Antibody variants against a ribosome hibernation promoting factor

The target was the ribosome hibernation promoting factor from Verrucomicrobiota, or possibly one domain of it. Proteins of this family help keep bacterial ribosomes dormant.

Target sequence: MNGQINITGINLELTEALKNYVNEKAAKLFEHNDRIIRANFDLEYIPTKAPEQSFVAKSTIEIAGPNIVLSVTSADLYKSIDELMDKLIRQIRRAHRLEKEKRNHPQDIDIGDDIPKTK

Starting antibody Fv: VH: EVHLVESGGALVKPGGSLKLSCAASGFTFSRYQMSWVRQTPDKRLEWVATINHDGNRKYYPDSVKGQFTISRDNAKNTLYLQMSSLKSEDTAMYYCSILGNDDDGYWGQGTSVTVSS VL: DVLMTQTPLSLPVSLGDQASISCKSSQSLLGLNGNTYLEWYLQKPGQSPKLLVYKVSNRASGVPDRFSGSGSGTDFTLKISRVEAEDLGTYYCFQGLYIPLAFGGGTKLEIK

A model of the two together, with the target as the first chain:
């Protein structure tokens, strides 16, 4: 397998069930945008935080253009992953639409607040 | 007003067992992750256990893993530390604590454990 | 494991002096959500530790503004602008991000 989907964890064991869940959700991102090169996911449990702040799911989506970097924090790891994926799909679709609109009307578009610049 | 009150500390012989308790009040106990921290005679602080809000995740350093067991009873607002196979290096003041939760950092007064022949 | 190194181990001062305590971690305490999980505690003689500062620079409720925390990544500083008698005790830094959780070795602040 090439490195199209990478998963890492902090204070978490990456079980096969968890890896499969992330891989299945992430595969849908590639269906929505063929410019994605790699999807990196970092999952974190913070043992000292109250439940609603204890699970972080972060992504770095390497795409032709600026990378997309998002994170979600919640009381449940799977909830953080689900919300992250929903936000990623919206950002990936928004980035695709804005690239199309920039080619048509390049001076009229600025939405960079939700699409992080790479490096 | 937040109160954490530890009890159960004692003098025990090496190889002995002891169970510490921490009575909590003044906050919604079942929403907080709880920790035990010990202070050895040289005044060093050592984290020894953390348990999440509903008790289904427990964490220990390698130094006490398999020797200590943290647990909680949310119906009684009580945190526990079961210690077994005690050694002289386990001699310390044991604190019940909320660690690392921003402005909610609270500690009890501690309970003393001495392991000596 | 994250190693937390405090300096100095003992800090004698005169009342009214500025005091500065260093804490260094063996790896970054920056979490994935952008917060840095470094705290400072004060243990006064005969008492349990009490929170002074969380997330590097946020003073806990009731902590006087003469206390300030700063730093980033692996290097952190607690500063007391004008030491008062009630500030005596042992100061500990703490990292709350990586298991095993860890405290620094402590800095005893005492009057000359």

The site centred on target residues E44 to P51, where a strand runs into a loop, together with nearby I10, N11, F55, V56 and K58. Numbering is sequential along each chain and follows no antibody scheme. All structures and binding effects here came from computation, with no laboratory measurement.

The first variant combined light-chain N33D in CDR-L1 and I99L in CDR-L3. N33 had only grazed target I46, V56 and T73, while I99 lay against N11 and P47, its backbone hydrogen-bonded to N11. The pair was expected to make a much stronger binder and became the running best. D33 touched I46 and formed a salt bridge with target K49, which gave up its bridge to heavy-chain D102 and no longer sat close to light-chain K55. L99 kept the old contacts and added Y45. Better charge pairing around K49 may have helped, but this variant could not separate the two swaps.

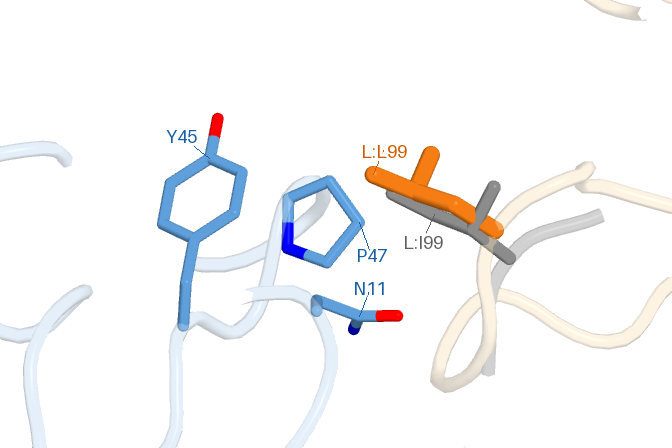
Light-chain I99L with target N11, Y45 and P47, showing the old side chain in gray, the new one in orange and the target in blue. Here and below, any dashes link polar atoms that lie close in one sampled model; some don't hold up in repeat predictions, and the text doesn't count them.

Light-chain D33N and G96S came next, altering the K49 salt-bridge partner and a CDR-L3 glycine whose backbone hydrogen-bonded to target T48. A much weaker binder was expected. N33 merely brushed V56, and S96 rested against T48 without the hydrogen bond. Either loss could have been responsible.

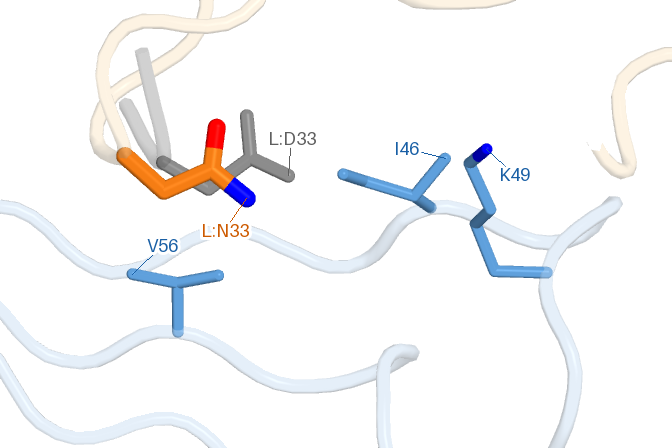
Light-chain D33N with target I46, K49 and V56.

Light-chain G31A added a methyl group to a CDR-L1 residue that scarcely reached target E44. Expected binding was about the same, and G31 stayed. The alanine only skimmed E44 and I46, apparently too lightly to matter.

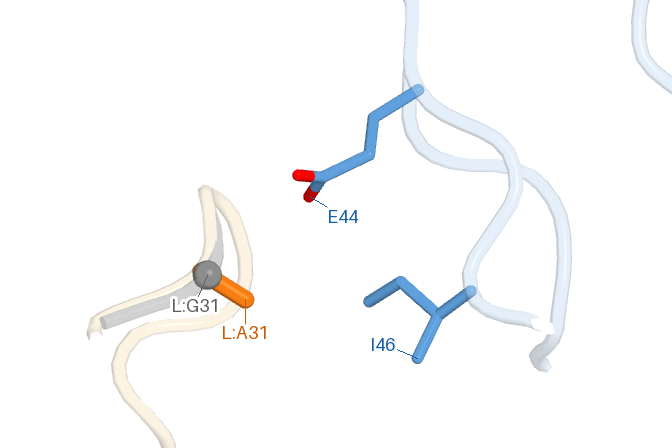
Light-chain G31A with target E44 and I46.

Light-chain G96S was then tried alone, again at the backbone link to target T48. This variant was expected to be a weaker binder. That hydrogen bond disappeared, as did backbone-directed bonds from heavy-chain Q33 and N101 to the same target loop. Even a small side chain probably crowded the loop. The larger drop when D33N accompanied this swap suggested that the aspartate also contributed.

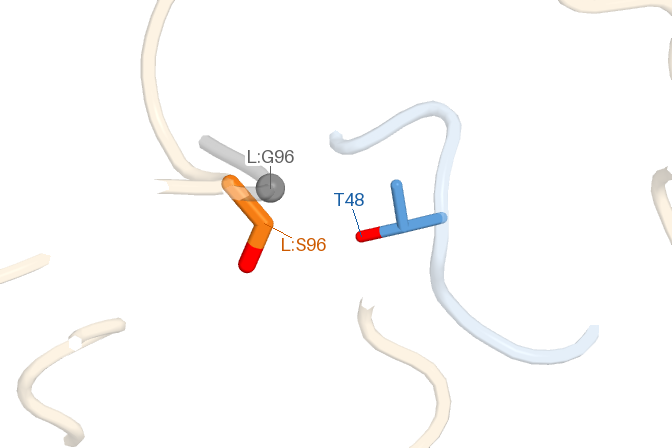
Light-chain G96S with target T48.

Heavy-chain Q33S shortened a CDR-H1 residue that hydrogen-bonded to target Y45 and the backbone of P47 and K49. The variant was expected to bind about as well as the running best and was not adopted. Serine kept the bond to P47 and sat against T48, so the longer reach of glutamine seemed dispensable.

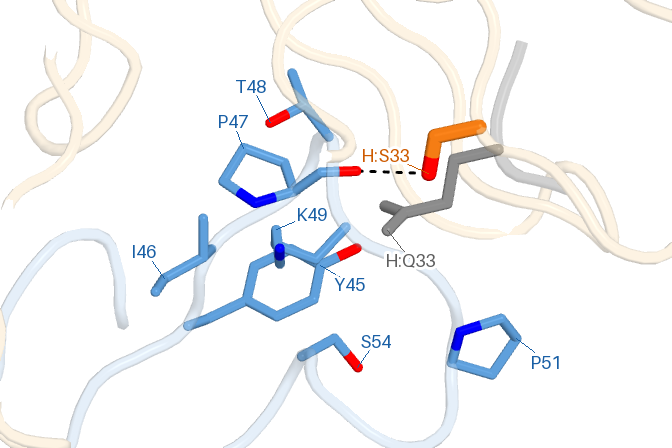
Heavy-chain Q33S with target Y45 through K49, P51 and S54.

Light-chain L32G removed a CDR-L1 side chain that lay across target D42, E44, V56 and K58, at a position whose backbone hydrogen-bonded to E44. It was expected to give a stronger binder and was carried forward. The backbone bond survived, while light-chain D33 settled against V56 and Y37 against K49. A hydrophobic leucine may have suited this mostly charged patch poorly, and glycine may have let the loop fit better.

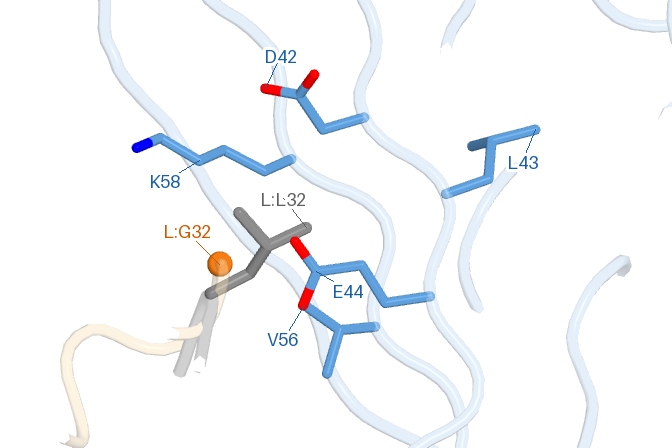
Light-chain L32G with target D42, L43, E44, V56 and K58.

Heavy-chain Y32S replaced a CDR-H1 tyrosine that had no consistent contact with the target. The expectation was a stronger binder, and this became the running best. Serine made no consistent contact either, although light-chain Y37 gained a hydrogen bond to K49. The effect was presumably indirect, and the contacts did not really explain it.

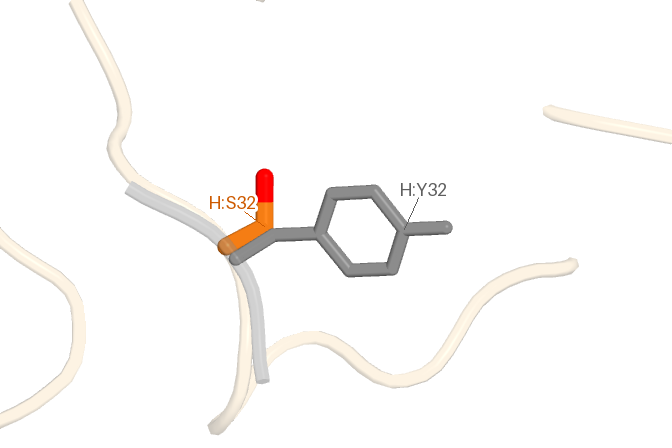
Heavy-chain Y32S, with no target residue near enough to draw.

The next variant paired light-chain D33Y and L99H. D33 had bridged to target K49 and touched V56, and L99 had lain against N11 and P47 with a backbone bond to N11. It was expected to be a far weaker binder. No reliable binding pose emerged, so new contacts could not be read. Lost charge and added ring bulk were both plausible causes, and neither swap could be blamed alone.

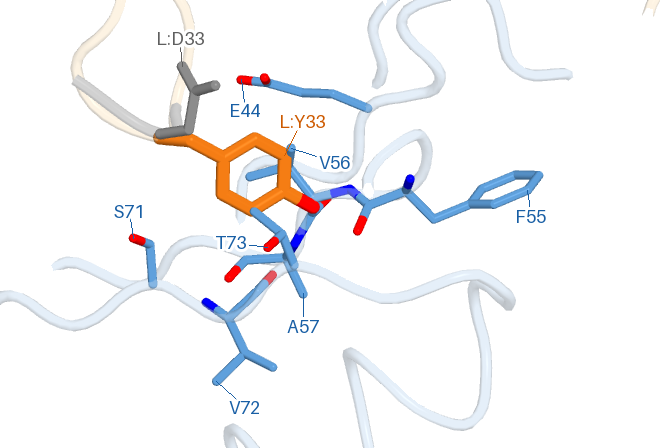
Light-chain D33Y, laid onto the earlier design's pose, with target E44, F55, V56, A57, S71, V72 and T73.

Light-chain L97Q put an amide on a CDR-L3 residue that rested on target I46 and bonded through its backbone to N11. The result was expected to be a much weaker binder. Glutamine kept the N11 bond and added one to E44, but lost the I46 contact. The new polar bond apparently could not replace hydrophobic packing.

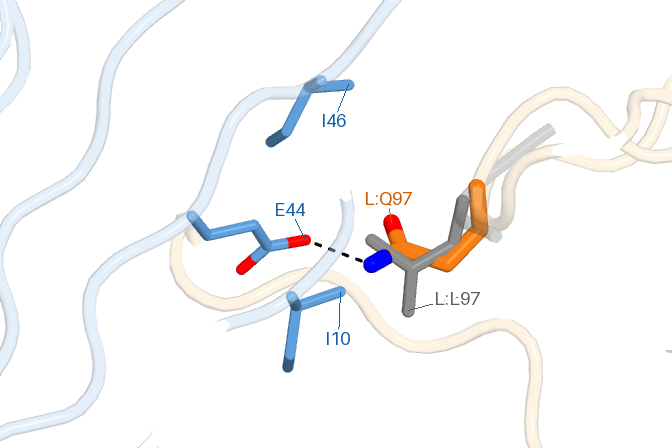
Light-chain L97Q with target I10, E44 and I46.

Light-chain Y37R changed the CDR-L1 tyrosine that lay against target I46 and K49 and hydrogen-bonded to the lysine. This swap was expected to yield a much weaker binder. Arginine still touched both residues but placed positive charge beside K49, whose salt bridge moved from light-chain D33 to heavy-chain D102. Repulsion was the likely cause.

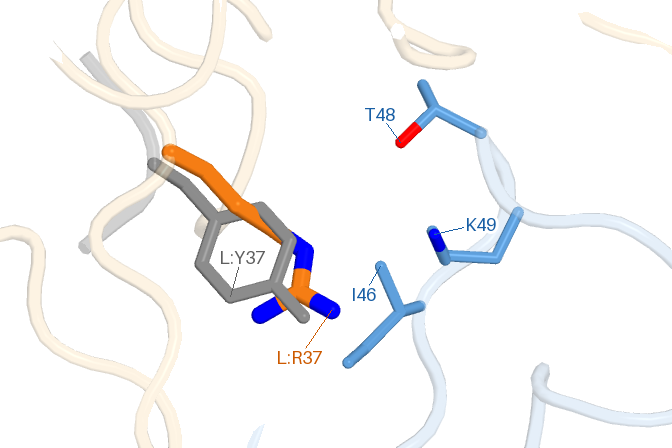
Light-chain Y37R with target I46, T48 and K49.

Light-chain N35D introduced a negative charge at a CDR-L1 position in faint contact with target K49. Expected binding hardly changed, and N35 was retained. The aspartate remained peripheral and formed no salt bridge, suggesting that an acid needed closer placement to help.

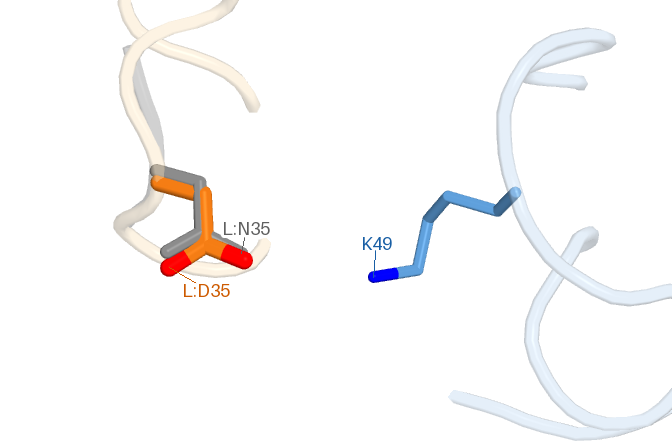
Light-chain N35D with target K49.

Heavy-chain N52P, in CDR-H2, was combined with light-chain L97A. N52 had grazed target Y45, and L97 had supplied I46 packing and a backbone bond to N11. Together they were expected to make a far weaker binder. Proline still grazed Y45, though heavy-chain R57 lost its contact there, and alanine kept the N11 bond but no longer reached I46. This echoed L97Q, but the proline may have shared the blame.

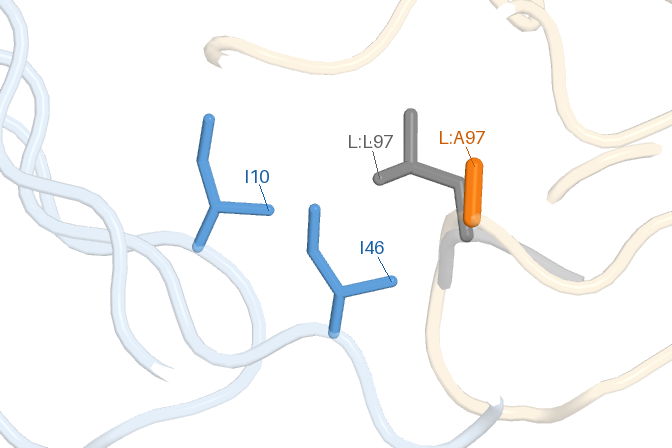
Light-chain L97A with target I10 and I46.

Heavy-chain N101Q lengthened a CDR-H3 residue seated against target T48 and K49. A weaker binder was expected. Glutamine made only glancing contact with T48, K49 and A50, so the shorter amide probably fitted this loop better.

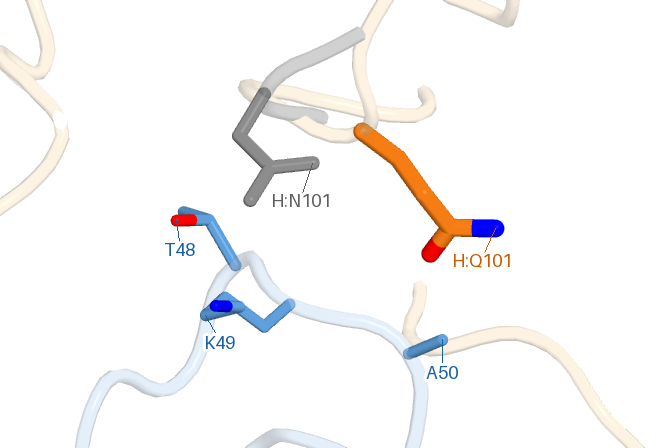
Heavy-chain N101Q, with the old binder laid onto the new pose, beside target T48, K49 and A50.

Light-chain G32E placed an acid at the glycine whose backbone bonded to target E44. This variant was expected to be a much weaker binder. It adopted a different pose, in which E32 touched I46 and V56, bridged to K49 and made a backbone bond to S71 instead of E44. As with leucine, a large side chain seemed unwelcome here, and repulsion from target D42 and E44 may have added to the cost.

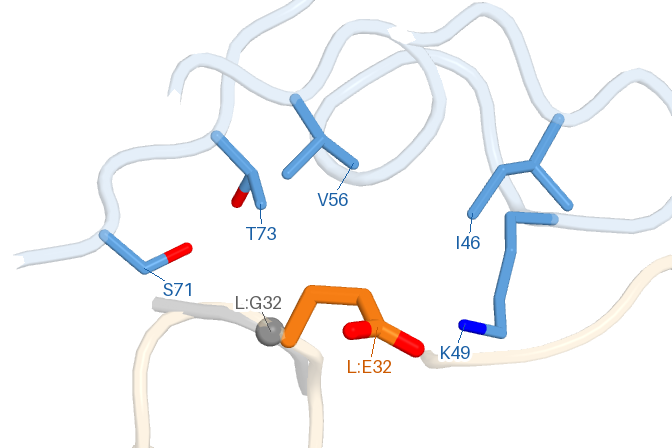
Light-chain G32E, with the old binder laid onto the new pose, beside target I46, K49, V56, S71 and T73.

Heavy-chain R31S altered a CDR-H1 arginine that had formed a salt bridge with target E52 in the starting design but now just brushed P51. Binding was expected to be essentially unchanged, and the swap was not kept. Serine brushed P51 too, consistent with a position at the margin of the interface.

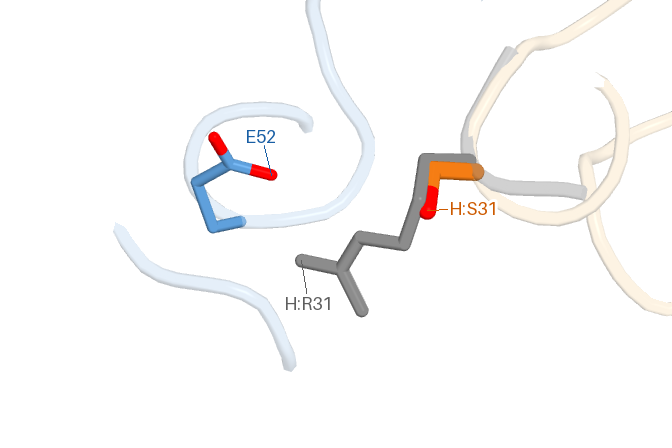
Heavy-chain R31S with target E52.

The best design overall carried heavy-chain Y32S and light-chain L32G, N33D and I99L. It was expected to be a much stronger binder than the start, and its interface was predicted with confidence.

Final sequence: VH: EVHLVESGGALVKPGGSLKLSCAASGFTFSRSQMSWVRQTPDKRLEWVATINHDGNRKYYPDSVKGQFTISRDNAKNTLYLQMSSLKSEDTAMYYCSILGNDDDGYWGQGTSVTVSS VL: DVLMTQTPLSLPVSLGDQASISCKSSQSLLGGDGNTYLEWYLQKPGQSPKLLVYKVSNRASGVPDRFSGSGSGTDFTLKISRVEAEDLGTYYCFQGLYLPLAFGGGTKLEIK

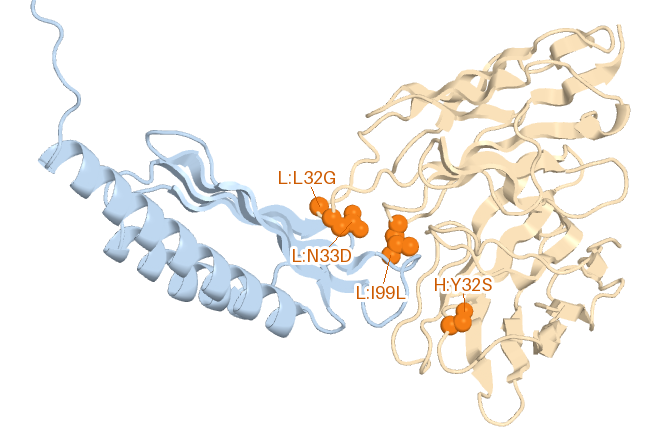
The final complex, with the target in pale blue, the binder in pale orange and side chains that differ from the start as orange spheres.

The predictions favored a binder that surrounded target K49 with an acid at light-chain 33, tyrosine at light-chain 37 and a short amide at heavy-chain 101. They favored hydrophobic leucine at light-chain 97 against I46, and glycine at light-chain 32 and 96, where the backbone bonded to E44 and T48. Serine was preferred to tyrosine at heavy-chain 32, for unclear reasons. Light-chain Y98, L99 and L101 covered target I10, N11, P47 and T48, and heavy-chain H53, R57 and Y59 covered P51, Y45 and F55, though none of these was varied alone. The predictions argued against positive charge beside K49, side chains at those two glycines, and trading I46 packing for a polar contact.